The target was peptide deformylase from Bacillota, an enzyme that removes the formyl group from the N-terminal methionine of newly made proteins. The site addressed here consisted largely of loops, several rich in glycine, bordered by helices and a stretch of strand.

Target sequence: MALRNIRQMGDPVLSKKSKEIKEMTLRIEELIEDMFDTMYEAGGVGLAAPQVGILKRLVVIDCSPEGDEPIVLINPEIIETSGEQTGYEGCLSLPGKSGIVTRPSYVKVRALNENMEEVELEGTELLARAFCHEIEHLDGHMYVEKVEGELVDASSIKEELEEEQ

The starting design, and first lead, was a helical minibinder of 80 residues: GIREVLEELLEIVRELLERNPPGDNSYMYPLQPILMFLREQGEEALEVLREIEKIAEERGFKRAATAAKYQIEYIERAMQ

Predicted complex (target, then binder):
């Protein structure tokens, strides 16, 4: 198990489409473990394989407060959405920045799990946002494309929070 | 300067944790880029990261406390 280098915005790998995973291999099992370790160490709730330089359709997510509900998504597809939620997003590939993004408040994903078995997962609120955020990385897209208004430095978030009162 | 930015980031984290209940992990999205920025600053960010870990532990934000601890350990290993 090893930490992977998180690629930063501007790196060409982040703008490319990722390829489907056809079968589980020892290398992909190691990648999954490394992606979770990398995500947890960086304080993320999700990480996509392109963010560690690997153009495969693989996402790891853990939105739980305790960090004990890991989700593996292989070849994921969003199959249902409804509602709306508006809030801040940030990305491990863009340190020090965040922006306001509107997403569905409910999302259903079809994917393969770590055993290459088909699953359907439902998410609301943070998990719904994470599904959208991470799956977009697999098609070379980042949340900055959907930001309402401007990206803000982390130090500017205080001003935005005060305006919401 | 950098110290002013670090102090402002600490106050932002205090406010994020104050406004959110521990069981609502939505604060992690704005928090994670702050932690990564702090790690990039190296030794100068240790004091702020330790305060973030302390606040998070005291208020029951387990993910935030663990994330801050990881950044501290990363910086400390690089210093050796």
């Amino acid at each position: 198990m090893a930490l992977r280098n998180i690629r930063q915005m501007g790196d060409p790998v982040l703008s490319k489409k990722s390829k489907e995973i056809k079968e589980m291999t020892l290398r992909i099992e190691e990648l999954i473990e490394d992606m979770f370790d990398t995500m947890y160490e960086a304080g993320g709730v999700g990480l996509a394989a392109p963010q560690v330089g690997i153009l495969k359709r693989l996402v790891v997510i853990d939105c739980s407060p305790e960090g004990d509900e890991p989700i593996v998504l292989i070849n994921p597809e969003i199959i249902e959405t409804s509602g709306e939620q508006t809030g801040y997003e940030g990305c491990l590939s863009l340190p020090g920045k965040s922006g306001i993004v509107t997403r569905p408040s409910y999302v259903k994903v079809r994917a393969l799990n770590e055993n290459m078995e088909e699953v359907e997962l439902e998410g609301t609120e943070l998990l719904a946002r994470a599904f959208c955020h991470e799956i977009e990385h697999l098609d070379g897209h980042m949340y900055v494309e959907k930001v309402e208004g401007e990206l803000v430095d982390a130090s500017s978030i205080k001003e935005e929070l005060e305006e919401e009162q | 300067g950098i110290r002013e930015v670090l102090e402002e980031l600490l106050e932002i984290v205090r406010e994020l944790l104050e406004r959110n209940p521990p069981g609502d992990n939505s604060y992690m999205y704005p928090l994670q880029p702050i932690l990564m920025f702090l790690r990039e600053q190296g030794e100068e960010a240790l004091e702020v990261l330790r305060e973030i870990e302390k606040i998070a532990e005291e208020r029951g934000f387990k993910r935030a406390a663990t994330a801050a601890k990881y950044q501290i350990e990363y910086i400390e290993r690089a210093m050796q």

All structures and changes in binding were predicted computationally, and none was measured at the bench.

The first mutant, S26D, placed a carboxylate in the binder's second helix, where Ser26 only grazed the target's Leu126. It ranked worse than the starting design and was set aside. Aspartate made no closer contact, while the binder's Tyr29 lost its packing against target His133 and the binder's Arg63 lost a salt bridge to target Asp62. The cost therefore seemed indirect, perhaps a change in how the binder was seated.

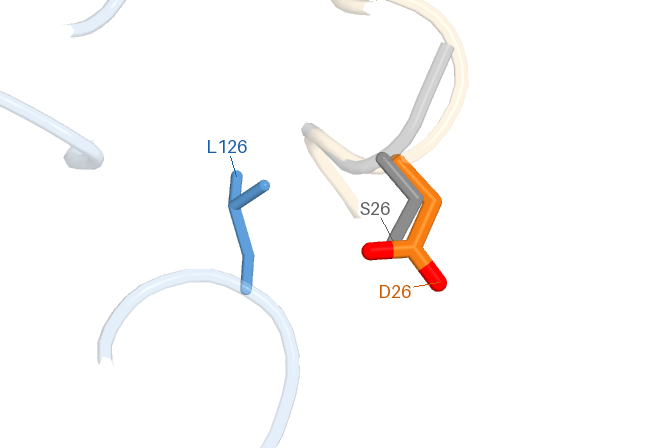
S26D beside target Leu126, with the old side chain in gray, the new one in orange and the target in blue. The close-ups each come from a single predicted structure, whose polar contacts are dashed; only those that persist from model to model count as bonds in the text.

In the fourth helix, Y70K replaced a tyrosine that lay against the target's Tyr40 and Glu41. Predicted affinity was about the same, and tyrosine was retained. Lysine kept the contact with Glu41 but not with Tyr40. Either the aromatic contact contributed little, or a positive charge near the glutamate made up for it.

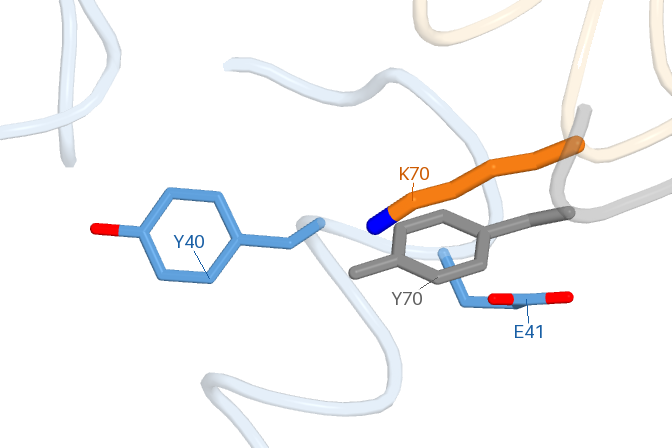
Y70K with target residues Tyr40 and Glu41.

I12F enlarged a residue of the first helix that had no consistent contact with the target. The ranking hardly moved, and the current lead stood. Phenylalanine found no regular partner either, which suggested that the added hydrophobic surface went unused.

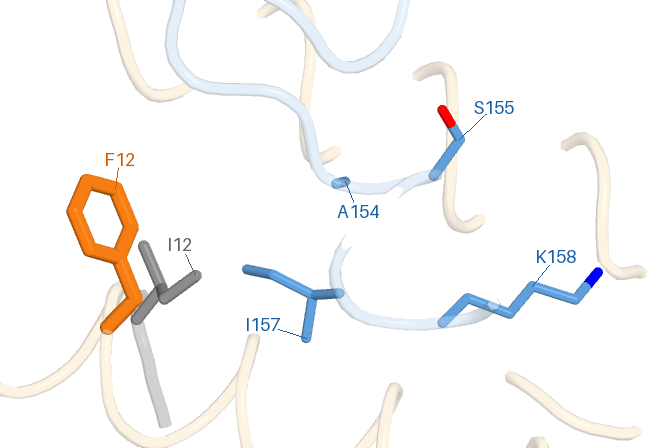
I12F shown with the target's Ala154, Ser155, Ile157 and Lys158.

Pro30, in the binder's second helix, rested on Tyr88 in a strand of the target. The P30I mutant ranked level with the current lead and was not adopted. Isoleucine touched both Tyr88 and target Ile157, and the first helix gained some packing, but binder Glu15 approached the like-charged target Glu162 and binder Pro33 parted from target Lys97. These gains and losses may have cancelled.

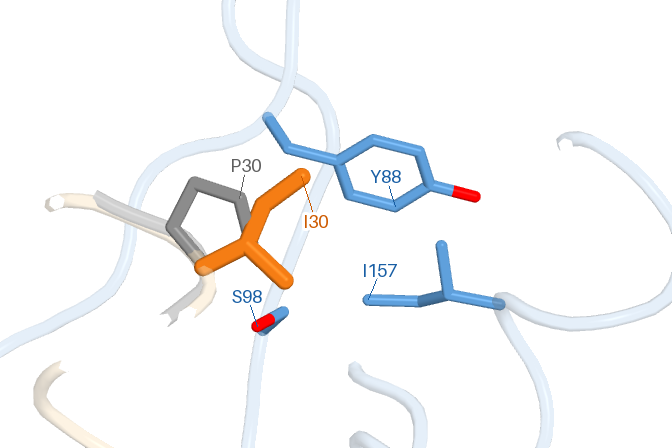
P30I with target Tyr88, Ser98 and Ile157.

R63K exchanged one basic residue for another in the fourth helix. Arg63 packed against the target's Tyr40, Pro65 and Gly67, hydrogen-bonded to the backbone of Gly44, Asp62 and Ser64, and formed the salt bridge with Asp62. The modelled interface deteriorated, so arginine stayed. Lysine touched target Val45 and kept the bond to the Asp62 backbone, and its main chain bonded to that of Pro65, but the salt bridge and the bonds to Gly44 and Ser64 were gone. Charge alone was apparently insufficient: a flat guanidinium group can donate hydrogen bonds across a wider span than a single amine.

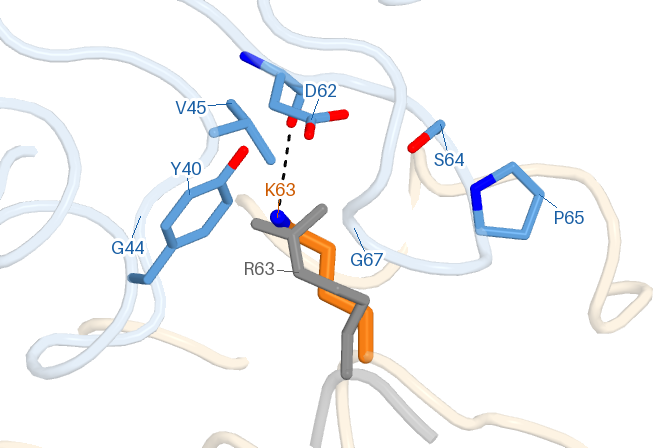
R63K among target residues Tyr40, Gly44, Val45, Asp62, Ser64, Pro65 and Gly67.

Q32S shortened a side chain in the second helix, where Gln32 lay against the target's Gly44 and Leu92 and hydrogen-bonded to the backbone of Gly90. Predicted affinity rose, and this mutant became the current lead. Serine gave up those contacts and sat against target Gly43, while binder Pro33 lost touch with target Lys97. The contacts alone did not explain the gain. Possibly a small polar side chain was easier to accommodate beside the glycine-rich loop.

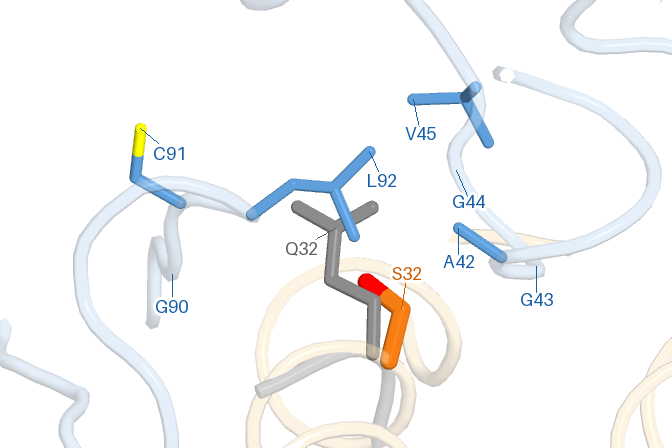
Q32S with the target segments Ala42 to Val45 and Gly90 to Leu92.

With Ser32 now in place, M36Y altered the next turn of the helix, where methionine contacted the target's Ala42 and Pro95. This mutant ranked worse and was dropped. Tyrosine kept both partners and also reached target Ile6, and binder Glu8 gained contact with target Ile157. More contact was thus no guarantee of a better prediction; the rigid ring may have fitted less comfortably than flexible methionine.

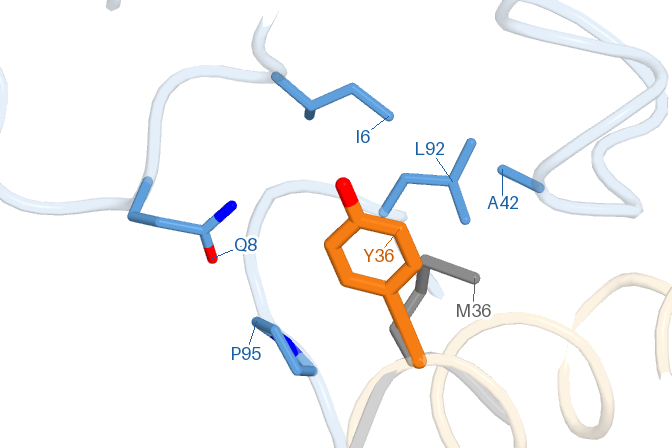
M36Y with target Ile6, Gln8, Ala42, Leu92 and Pro95.

S32L put a branched hydrophobic residue in place of the serine lying against target Gly43. It ranked far worse, and serine was kept. The binder could no longer be placed reliably on the target, so no new contacts could be assigned. Size was unlikely to be the whole reason, since the longer glutamine had been accommodated. Leucine probably pressed a bulky end, unable to form hydrogen bonds, against exposed backbone.

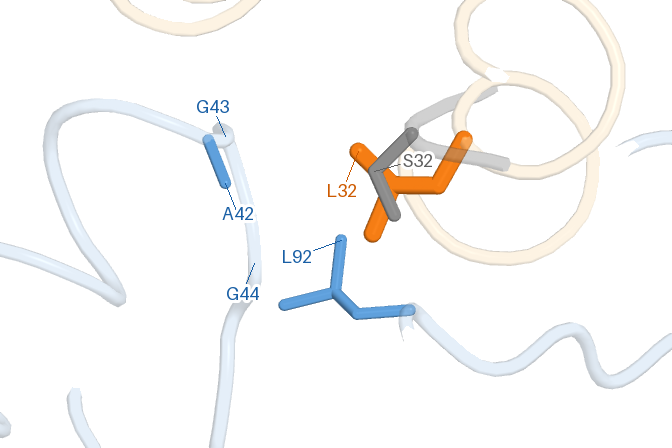
S32L with the target's Ala42, Gly43, Gly44 and Leu92.

In the first helix, Leu9 touched target Ala154, and L9I changed its branching without changing its size. The mutation was expected to leave affinity essentially unaltered and was not carried forward. Isoleucine still met Ala154, although binder Asn25 lost its bond to the backbone of target Cys63. This hydrophobic contact appeared to accept either shape.

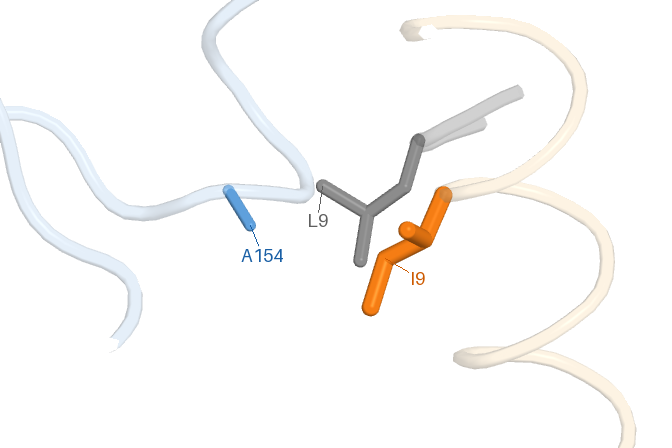
L9I next to target Ala154.

Y29N substituted a short amide for a tyrosine of the second helix. Tyr29 nestled among the target's Val45, Glu89, Gly90, Leu126, Arg129, Ala130 and His133, and its main chain hydrogen-bonded to that of Gly90. Predicted affinity fell sharply, leaving the current lead unchanged. Asparagine touched Glu89 and bonded to the backbone of target Tyr88, but the remaining contacts vanished, and binder Met28 lost its contact with Val45. The ring had most likely anchored the helix by filling a pocket too large for asparagine.

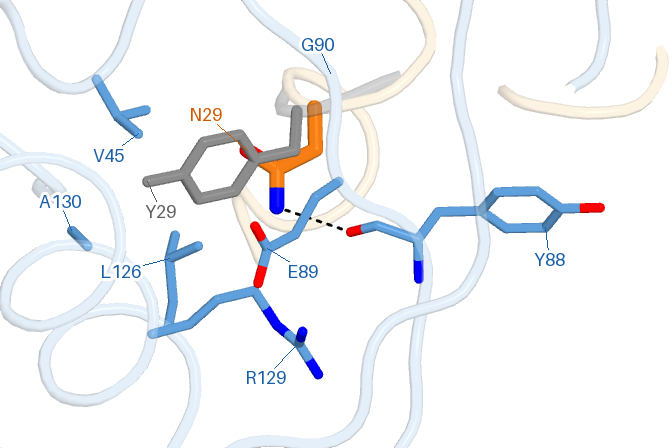
Y29N among target Val45, Tyr88, Glu89, Gly90, Leu126, Arg129 and Ala130.

R63M replaced arginine with a long, uncharged side chain. In the current lead, Arg63 packed against target Tyr40, Pro65, Glu66 and Gly67 and bonded to the backbone of Gly44, Asp62 and Ser64. The modelled interface deteriorated greatly, and the mutant was rejected. Methionine lay against target Val45 and Pro65, with a main-chain bond to the latter, but reproduced none of arginine's hydrogen bonds. Together with R63K, this suggested that the position depended on donating hydrogen bonds to the target's loops, which lysine could do only in part.

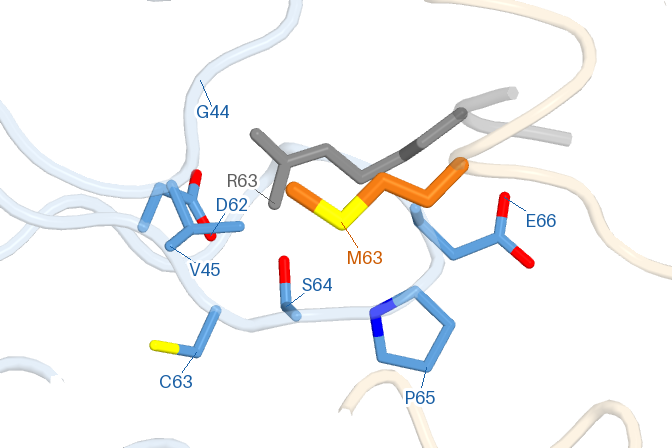
R63M with target Gly44, Val45 and the loop from Asp62 to Glu66.

Asn25, in the binder's second helix, hydrogen-bonded to the backbone of target Cys63 and Ser64. N25D, which preserved its shape, was expected to reduce affinity substantially and was discarded. Aspartate lost those bonds and merely rested against target Pro65. The likely reason was that an amide can donate a hydrogen bond to a backbone carbonyl, whereas a carboxylate cannot. A negative charge may also have been unwelcome beside this acidic loop.

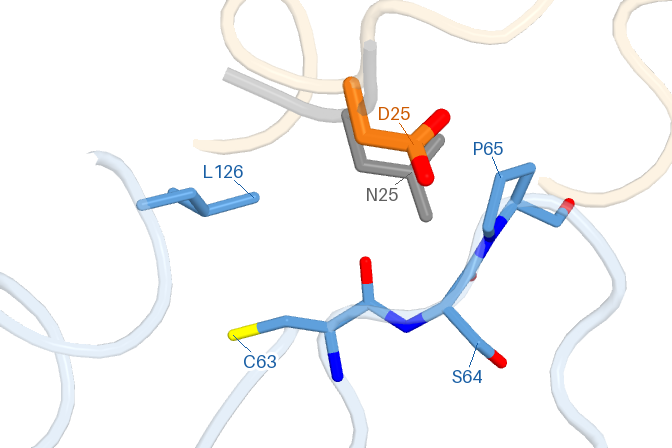
N25D with target residues Cys63, Ser64, Pro65 and Leu126.

Q71E changed a glutamine of the fourth helix that bonded to the backbone of target Glu41. The mutant ranked far below the current lead and was not kept. Glutamate lost the hydrogen bond and only brushed Glu41 and Ala42, while binder Met36 came away from Ala42. Loss of a donor again offered an explanation, perhaps compounded by repulsion from Glu41.

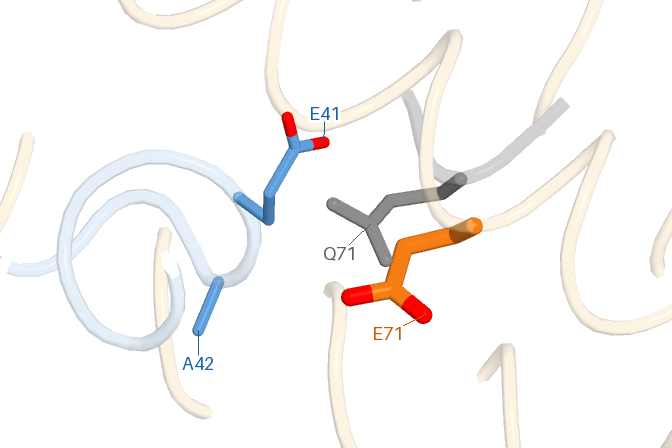
Q71E beside the target's Glu41 and Ala42.

S32T added a methyl group to the serine that sat against target Gly43. Predicted affinity fell steeply, so Ser32 remained. Threonine hydrogen-bonded to the Gly43 backbone instead of packing against it, a modest change for so large an effect. Across the variants at this position, one plausible reading was that the loop left little room for branching near the helix: serine fitted best, glutamine could extend past the constriction, and threonine and leucine crowded it.

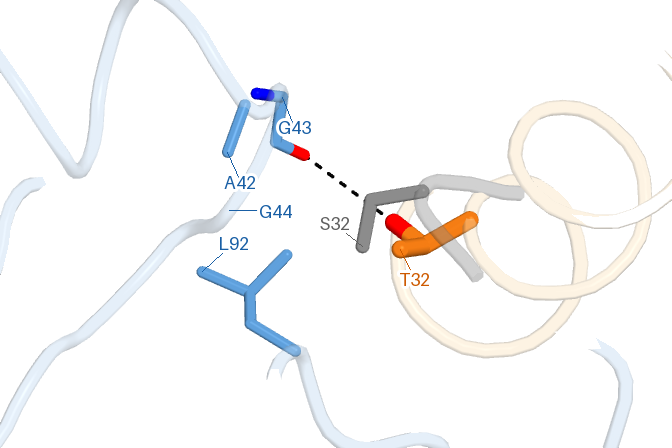
S32T with target Ala42, Gly43, Gly44 and Leu92.

Q71H placed an imidazole ring where glutamine had bonded to the backbone of target Glu41. The modelled interface improved, and Q32S+Q71H became the current lead. Histidine bonded to the backbone of target Ala42 and also packed against that residue, while binder Pro33 regained its contact with target Lys97. Like glutamine and unlike glutamate, histidine can donate a hydrogen bond, and its flat ring probably added a useful packing surface.

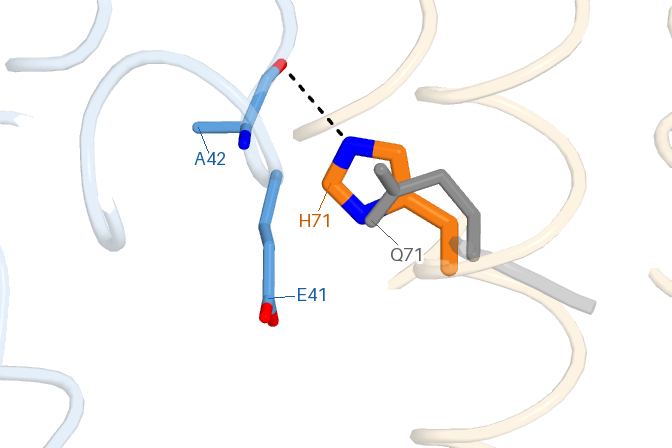
Q71H beside the target's Glu41 and Ala42.

On this background, P30F introduced an aromatic ring in place of the proline resting on target Tyr88. It ranked worse, and proline was retained. Phenylalanine kept the Tyr88 contact and added one with target Ser98, so lost packing was not the evident cause. Since isoleucine had been tolerated in the earlier background, the ring may simply have been too large for the space.

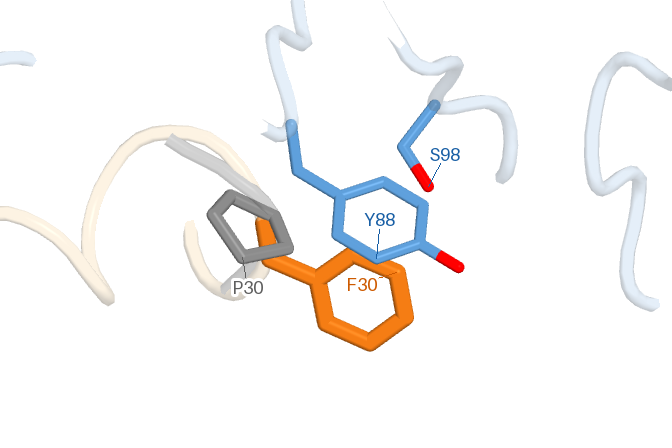
P30F with target Tyr88 and Ser98.

The best design overall was Q32S+Q71H, which ranked far better than the starting design and had a confidently predicted interface.

Its sequence was: GIREVLEELLEIVRELLERNPPGDNSYMYPLSPILMFLREQGEEALEVLREIEKIAEERGFKRAATAAKYHIEYIERAMQ

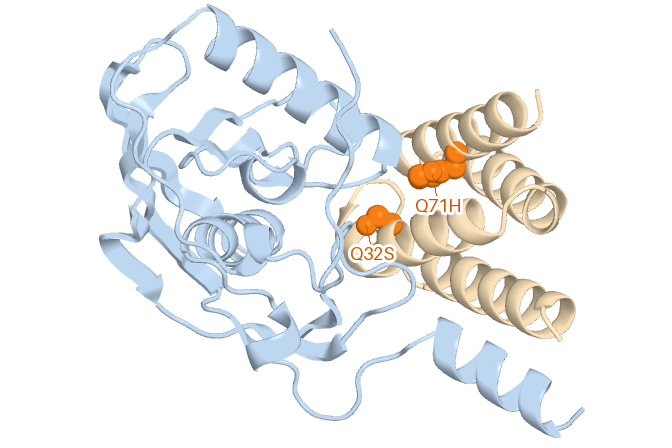
The final complex, with the target in pale blue, the binder in pale orange and the side chains of Q32S+Q71H as orange spheres.

For this target, the predictions favored a binder that combined an aromatic anchor with hydrogen bonds to exposed loop backbone. The anchor was binder Tyr29, in the pocket lined by target Val45, Leu126, Arg129 and His133. Arg63 and Asn25 of the binder engaged the target backbone from Asp62 to Ser64, and position 71 did best as a histidine that both bonded to and packed against target Ala42. Binder position 32 favored a small, unbranched serine beside target Gly43. The binder's Met28 and Pro33 also lay in the interface, though neither was varied.

Binder positions 9, 12 and 70 tolerated the substitutions tried without gaining from them. The predictions argued against acidic residues at 25, 26 and 71, lysine or methionine at 63, a short amide at 29, leucine or threonine at 32, and aromatic rings at 30 and 36. Overall, they rewarded a close fit and well-placed hydrogen-bond donors more than added bulk.